# Mutating a nanobody against the hemophore HasA

The target is HasA, a heme-scavenging protein from Serratia marcescens.

Target sequence: MAFSVNYDSSFGGYSIHDYLGQWASTFGDVNHTNGNVTDANSGGFYGGSLSGSQYAISSTANQVTAFVAGGNLTYTLFNEPAHTLYGQLDSLSFGDGLSGGDTSPYSIQVPDVSFGGLNLSSLQAQGHDGVVHQVVYGLMSGDTGALETALNGILDDYGLSVNSTFDQVAAATAVGVQHADSPELLAA

Starting nanobody: QLQLVESGGGLVQAGGSLRLSCTASGSTYDMGWFRQGPGKEREFVAVILGIGGKTYYVDSVKGRFTISRDNAKNTLYLQMNSLKSEDTAVYYCAANVSIDSERSYWGKGTRVTVSS

This is the structural model for those sequences.
Amino acid sequence: MAFSVNYDSSFGGYSIHDYLGQWASTFGDVNHTNGNVTDANSGGFYGGSLSGSQYAISSTANQVTAFVAGGNLTYTLFNEPAHTLYGQLDSLSFGDGLSGGDTSPYSIQVPDVSFGGLNLSSLQAQGHDGVVHQVVYGLMSGDTGALETALNGILDDYGLSVNSTFDQVAAATAVGVQHADSPELLAA
Amino acid sequence: QLQLVESGGGLVQAGGSLRLSCTASGSTYDMGWFRQGPGKEREFVAVILGIGGKTYYVDSVKGRFTISRDNAKNTLYLQMNSLKSEDTAVYYCAANVSIDSERSYWGKGTRVTVSS
């Protein structure tokens, strides 16, 4: 699956880095101790298991800010290496208002940004050192560093980075320009 | 080294109730209950996650069992209602100690016997 971005047009002039920093500041940190309420859709795996095609979480700080991770993910829980999220991570969606998760897939009610075609994977044995764990656990902690590193690796093929704007990234990925084995597109 | 001590097991008639407790010697992150019936493998019963306090149950106990915790007492509970003979098992408490830890800890178990 090829890398892609989708975003509300109001974010077109934002860098990916600036958006993710703003999202993380609002989402909160790993302790999730502020603003926890029992009635909010707090997320989890679609279908209510410890594995699935989607994993989502809403901020315990404000109960609105959320992300949805898509792919084929598993959480070890008490099987060692304990508390490890691993498997295939293909997509991440960010925004406000988490819905679904029981009988229908998770969705973001007010979507900001989504990334597709991430193609990140981790093995269970990698534990907390696995890239999937670091990306998703980072986001749960309000730390976008692992995600930004992964995005820079992908975006480098387009001559871009997380400091590029969403408009710049969308334009480059729409024309399919890559450095390694593809001819460069020439100006008209 | 985290220690987990279960209590509250015993003999109960079918349809009855029991409340299990598990006291931890220190702070915990995720906590859960597992059980092992006669001649069976250990199976998941219920968990309460450190993040968001979200709970999950095996289908066979949904609506009958309730997991809860009291963080001030480092204690996990399992309220077991409408007990059936198939609930007969040794019940084990499990925990991990932080979101950064890859280790899990287990209690020695408490026996529940449900008679007809």

The site consists mostly of HasA loops. Target F78 lies against binder D30, F34, V47, A94, S104 and W106, while the binder stretch from I99 to R103 meets target E80 through H83, H128 and Y137.

All structures and outcomes here are computed, and none is confirmed by experiment. Mutations are always in the binder, and numbering is sequential rather than by antibody convention.

## Step 1: D30N/I51V/K54R

Binder D30 rests on target L77 and F78, I51 touches target H32, and K54 hydrogen-bonds to the target G43 backbone. What do conservative swaps at these positions do?

Prediction: Computed binding is about the same, so the starting design stays. N30 hydrogen-bonds to target Y75 and H83, V51 moves to target V30 and N41, and R54 keeps the backbone bond. Binder I99 leaves target H83, perhaps offsetting any gain.

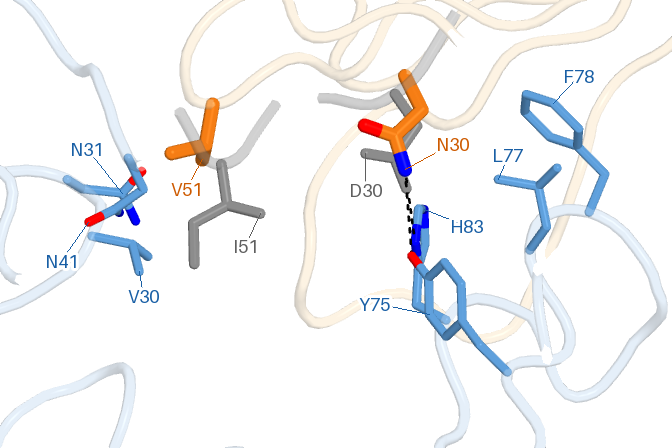
D30N and I51V near target V30, N41, Y75 and H83, with old side chains gray, new ones orange and target residues blue. Only one of the repeated predictions is pictured each time, with dashes for its possible hydrogen bonds; the discussion ignores those that don't recur across predictions.

## Step 2: K54G

Binder K54 bonds to the backbone of target G43. What happens without its side chain?

Prediction: The design ranks lower, and K54 stays. G54 loses the bond and only grazes target S42. That loss, or glycine's flexibility, probably outweighs the new contacts of binder Y29 with target V30 and Y137.

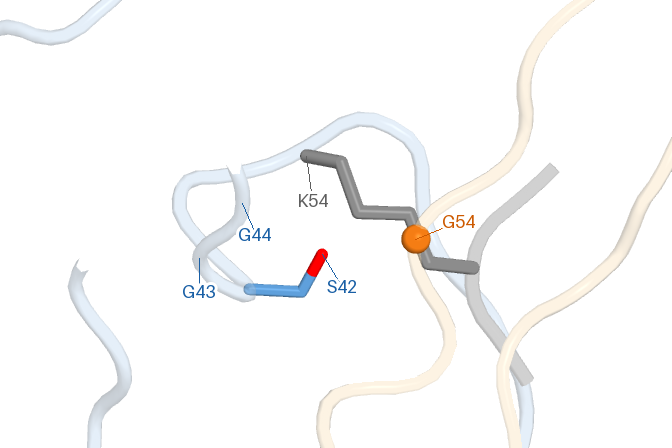
K54G beside target S42, G43 and G44.

## Step 3: V47I/S98H/E102I

Binder V47 touches target L77 and F78, and S98 skims target H83. Binder E102 lies against target P81 and H128 and bonds to the backbones of A82 and H128. How do two isoleucines and a histidine fare?

Prediction: Computed binding goes down, and the mutations are dropped. The binder cannot be placed reliably, so losing glutamate's polar side chain is only a possible cause.

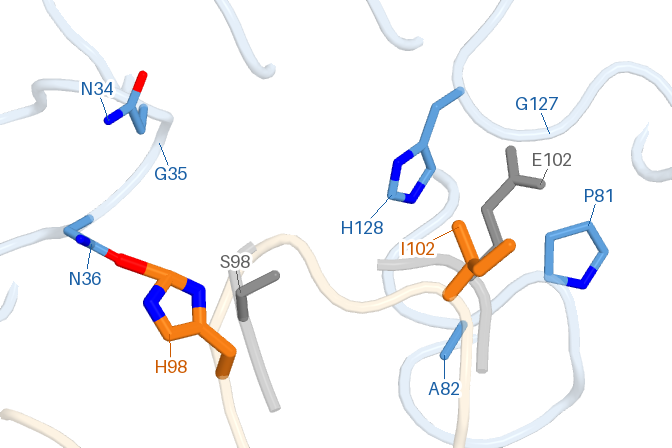
E102I and S98H with target N34, P81, A82 and H128.

## Step 4: D30I/A94V/I99Q

Binder D30 and A94 both touch target F78, and I99 meets target H83 and Y137. What if the first two become more hydrophobic and the third polar?

Prediction: The combination is predicted to improve binding and becomes the best design so far. I30 and V94 contact target F78, and Q99 contacts target Y137. A snugger fit around the phenylalanine is plausible, but no single mutation can take the credit.

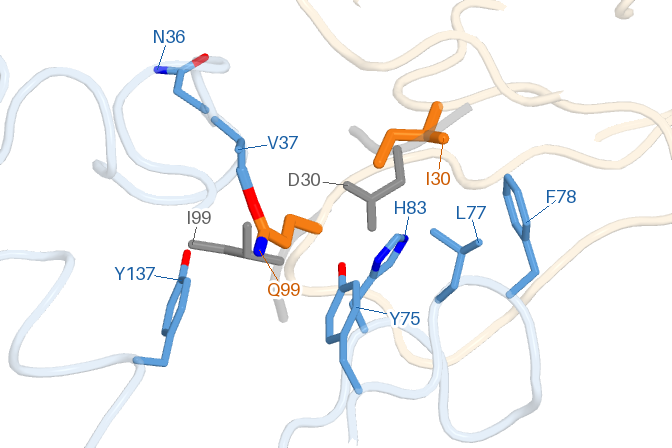
I99Q and D30I near target L77, F78, H83 and Y137.

## Step 5: I30N/V94A/N96G

Binder I30, V94 and N96 all lie against target F78. What comes of making the first polar and shrinking the others?

Prediction: Predicted binding is essentially unchanged, and the step 4 design stays. N30 and A94 still touch target F78, while G96 hardly reaches it. A new hydrogen bond from N30 to target H83 may compensate.

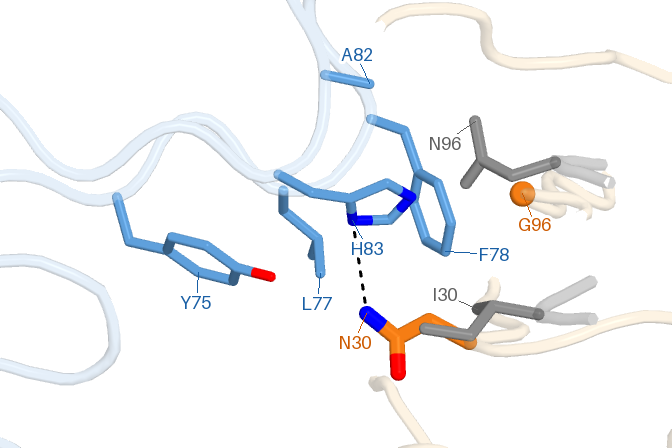
I30N and N96G near target F78, A82 and H83.

## Step 6: L49G/V94Y/E102R

Binder L49 has no consistent target contact, V94 touches target F78, and E102 engages target P81, A82 and H128. What follows from removing a side chain, adding a ring and reversing a charge?

Prediction: Computed binding goes down sharply, and the set is discarded. No dependable pose emerges. Tyrosine may crowd target F78, or arginine may suit the site poorly, but the causes cannot be separated.

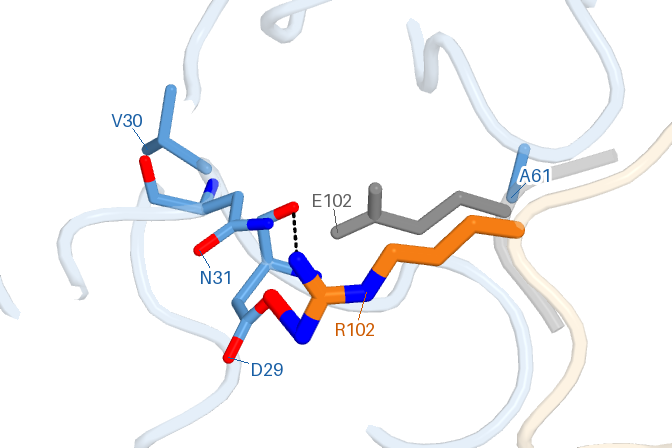
E102R, with the old binder laid onto the new pose, near target D29, V30, N31 and A61.

## Step 7: I30D

Binder I30 touches target F78. Does restoring the original aspartate matter?

Prediction: The design ranks about level, so I30 stays. D30 contacts target L77 and F78 and hydrogen-bonds to target H83. Position 30 seems to accept either chemistry, which suggests that the step 4 gain owes more to the other mutations.

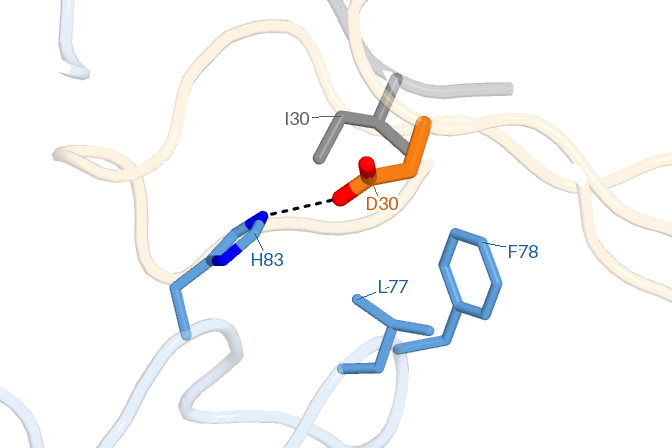
I30D beside target L77, F78 and H83.

## Step 8: I30D/N96E/S104T

Binder I30, N96 and S104 all contact target F78, and S104 also hydrogen-bonds to its backbone and to target E80. What do two acids and an extra methyl group do?

Prediction: Computed binding goes up, making this the best design so far. E96 bonds to the target F78 backbone and to target H83, and also touches target A82. D30 bonds to target H83 too. T104 keeps the bond to target E80 but loses the one to F78. Glutamate's longer reach may help tie this loop to the binder, though this step does not isolate it.

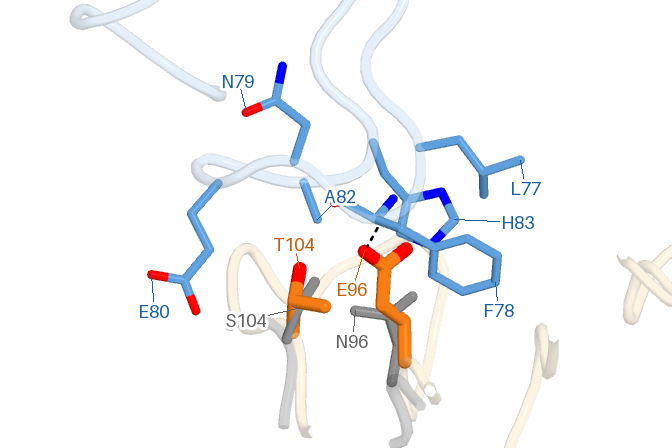
N96E and S104T along target F78, E80, A82 and H83.

## Step 9: Q99L

Binder Q99 now only brushes target H32, H83, H128 and Y137. How does leucine compare?

Prediction: Predicted binding is slightly improved, and L99 joins the best design so far. It settles against target H83 and Y137, whose rings probably offer a good surface for a nonpolar side chain. Shape may matter too, since isoleucine is replaced within the favorable step 4.

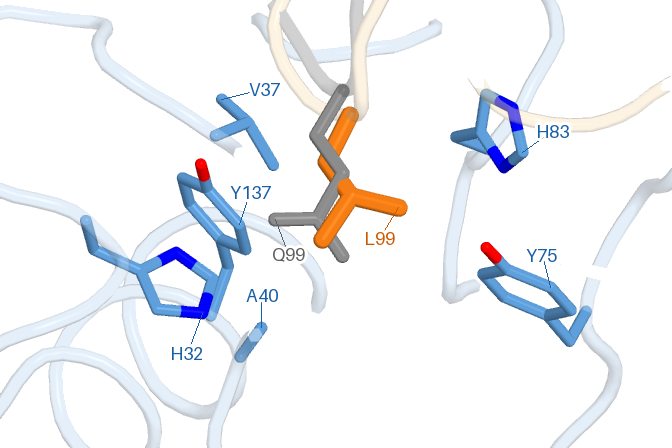
Q99L among target H32, Y75, H83 and Y137.

## Step 10: I51V/V94A/E96N

Binder I51 rests on target A40 and S42, V94 touches target F78, and E96 bridges target F78 and H83. What if all three get smaller?

Prediction: The set is predicted to impair binding and is not kept. V51 shifts to target V37, T38 and D39, and A94 still meets target F78. N96 holds target H83 but releases F78, and binder R103 loses its salt bridge with target E80. These lost polar links may explain the drop.

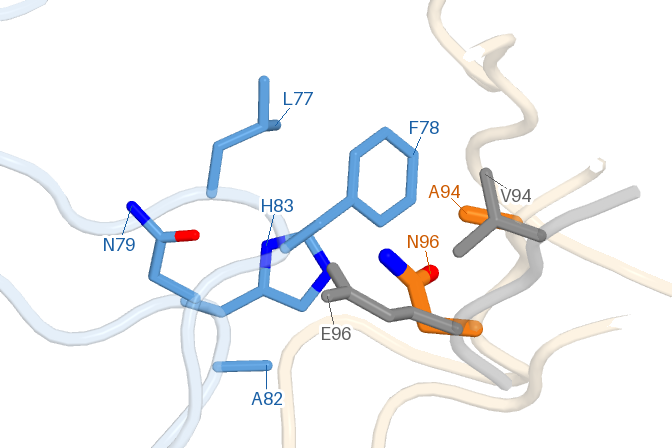
E96N and V94A near target F78, A82 and H83.

## Step 11: G32Y

Binder G32 makes only glancing contact with target F78. What does an aromatic ring do here?

Prediction: The design ranks far lower, so G32 stays. The binder's placement becomes uncertain. Glycine probably leaves room for target F78, and tyrosine would fill that space.

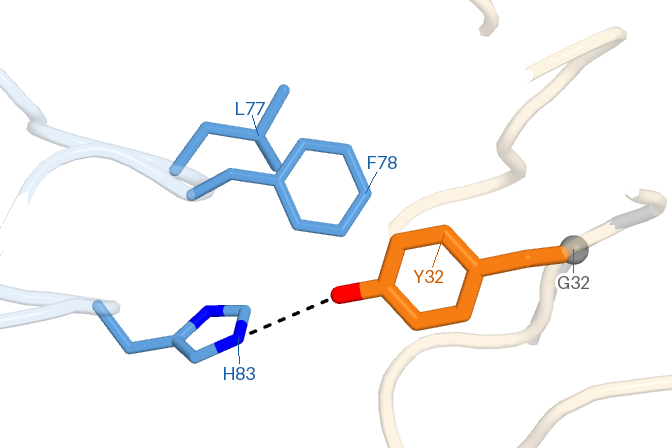
G32Y, with the old binder laid onto the new pose, beside target L77, F78 and H83.

## Step 12: E96N/L99R/T104S

Binder E96 bonds to target F78 and H83, L99 lies against target H83 and Y137, and T104 touches target F78 and E80. How do two reversions and an arginine fare?

Prediction: Predicted binding is greatly reduced, and the step 9 design stays. N96 loses target F78, while S104 regains a bond to its backbone. R99 leaves target Y137 and bonds to target Y75, and binder D100 also loses its bond to Y137. The changes at 96 and 99 are both plausible causes.

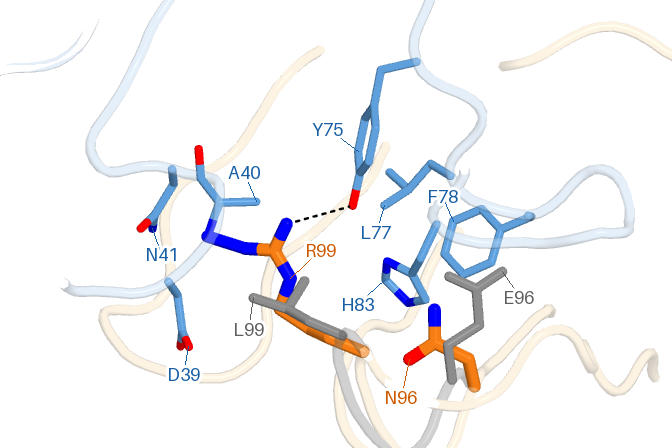
L99R and E96N near target A40, Y75, F78 and H83.

## Step 13: E96N

Binder E96 spans target F78, A82 and H83. What does asparagine do on its own?

Prediction: Computed binding goes down steeply, so E96 is retained. N96 reaches only target H83, and binder D100 again loses its bond to target Y137. Glutamate's length and charge therefore seem important in this design. This mutation could account for much of step 12, though the contacts do not explain why step 10 suffers less.

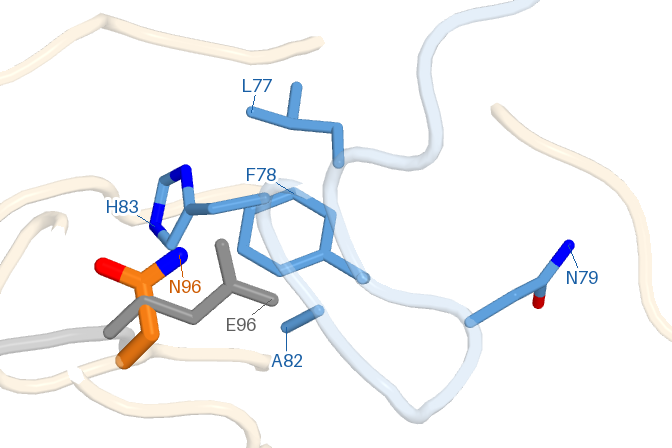
E96N beside target F78, A82 and H83.

## Step 14: D30N/L99S/D100G

Binder D30 contacts target L77, F78 and H83, L99 meets target H83 and Y137, and D100 hydrogen-bonds to target Y137. What happens when both acids go and leucine becomes serine?

Prediction: The design ranks far lower and is set aside, with no trustworthy pose to inspect. Because N30 is tolerated in steps 1 and 5, the likelier cause is trimming the side chains that face target Y137.

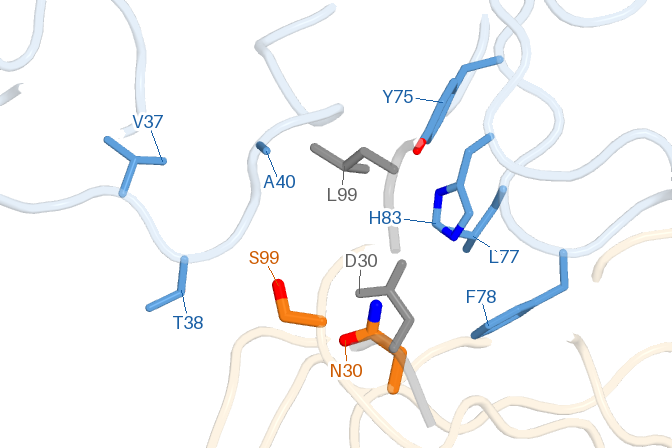
D30N and L99S with target Y75, L77, F78 and H83.

## The resulting design

The best design overall comes from step 9 and carries A94V/N96E/I99L/S104T. It ranks far higher than the start, and its interface is predicted with moderate confidence.

Final sequence: QLQLVESGGGLVQAGGSLRLSCTASGSTYDMGWFRQGPGKEREFVAVILGIGGKTYYVDSVKGRFTISRDNAKNTLYLQMNSLKSEDTAVYYCVAEVSLDSERTYWGKGTRVTVSS

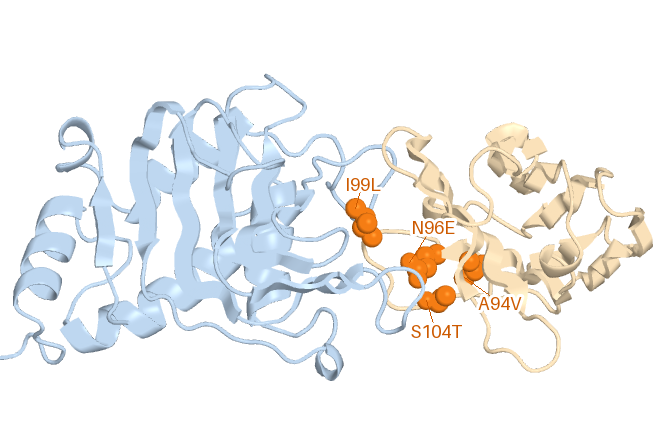
The final complex, with HasA pale blue, the binder pale orange and the side chains that differ from the start as orange spheres.

## What HasA wants from a binder

The predictions favor a binder that surrounds target F78 without crowding it. Binder F34, V47, V94 and T104 supply nonpolar surface, and G32 appears to leave room for the ring. The clearest polar preference is glutamate over asparagine at binder position 96, where it links the target F78 backbone to H83. Leucine at binder position 99 has a slight edge over glutamine, while position 30 tolerates aspartate, asparagine or isoleucine.

The favored design also keeps binder D100 bonded to target Y137, binder E102 against target P81, A82 and H128, and binder R103 paired with target E80, although none of these is tested alone.

The single mutations to avoid are G32Y, E96N and K54G. The predictions also disfavor the combinations that put tyrosine at binder position 94, put arginine or serine at 99, or remove the acid at 100 or 102.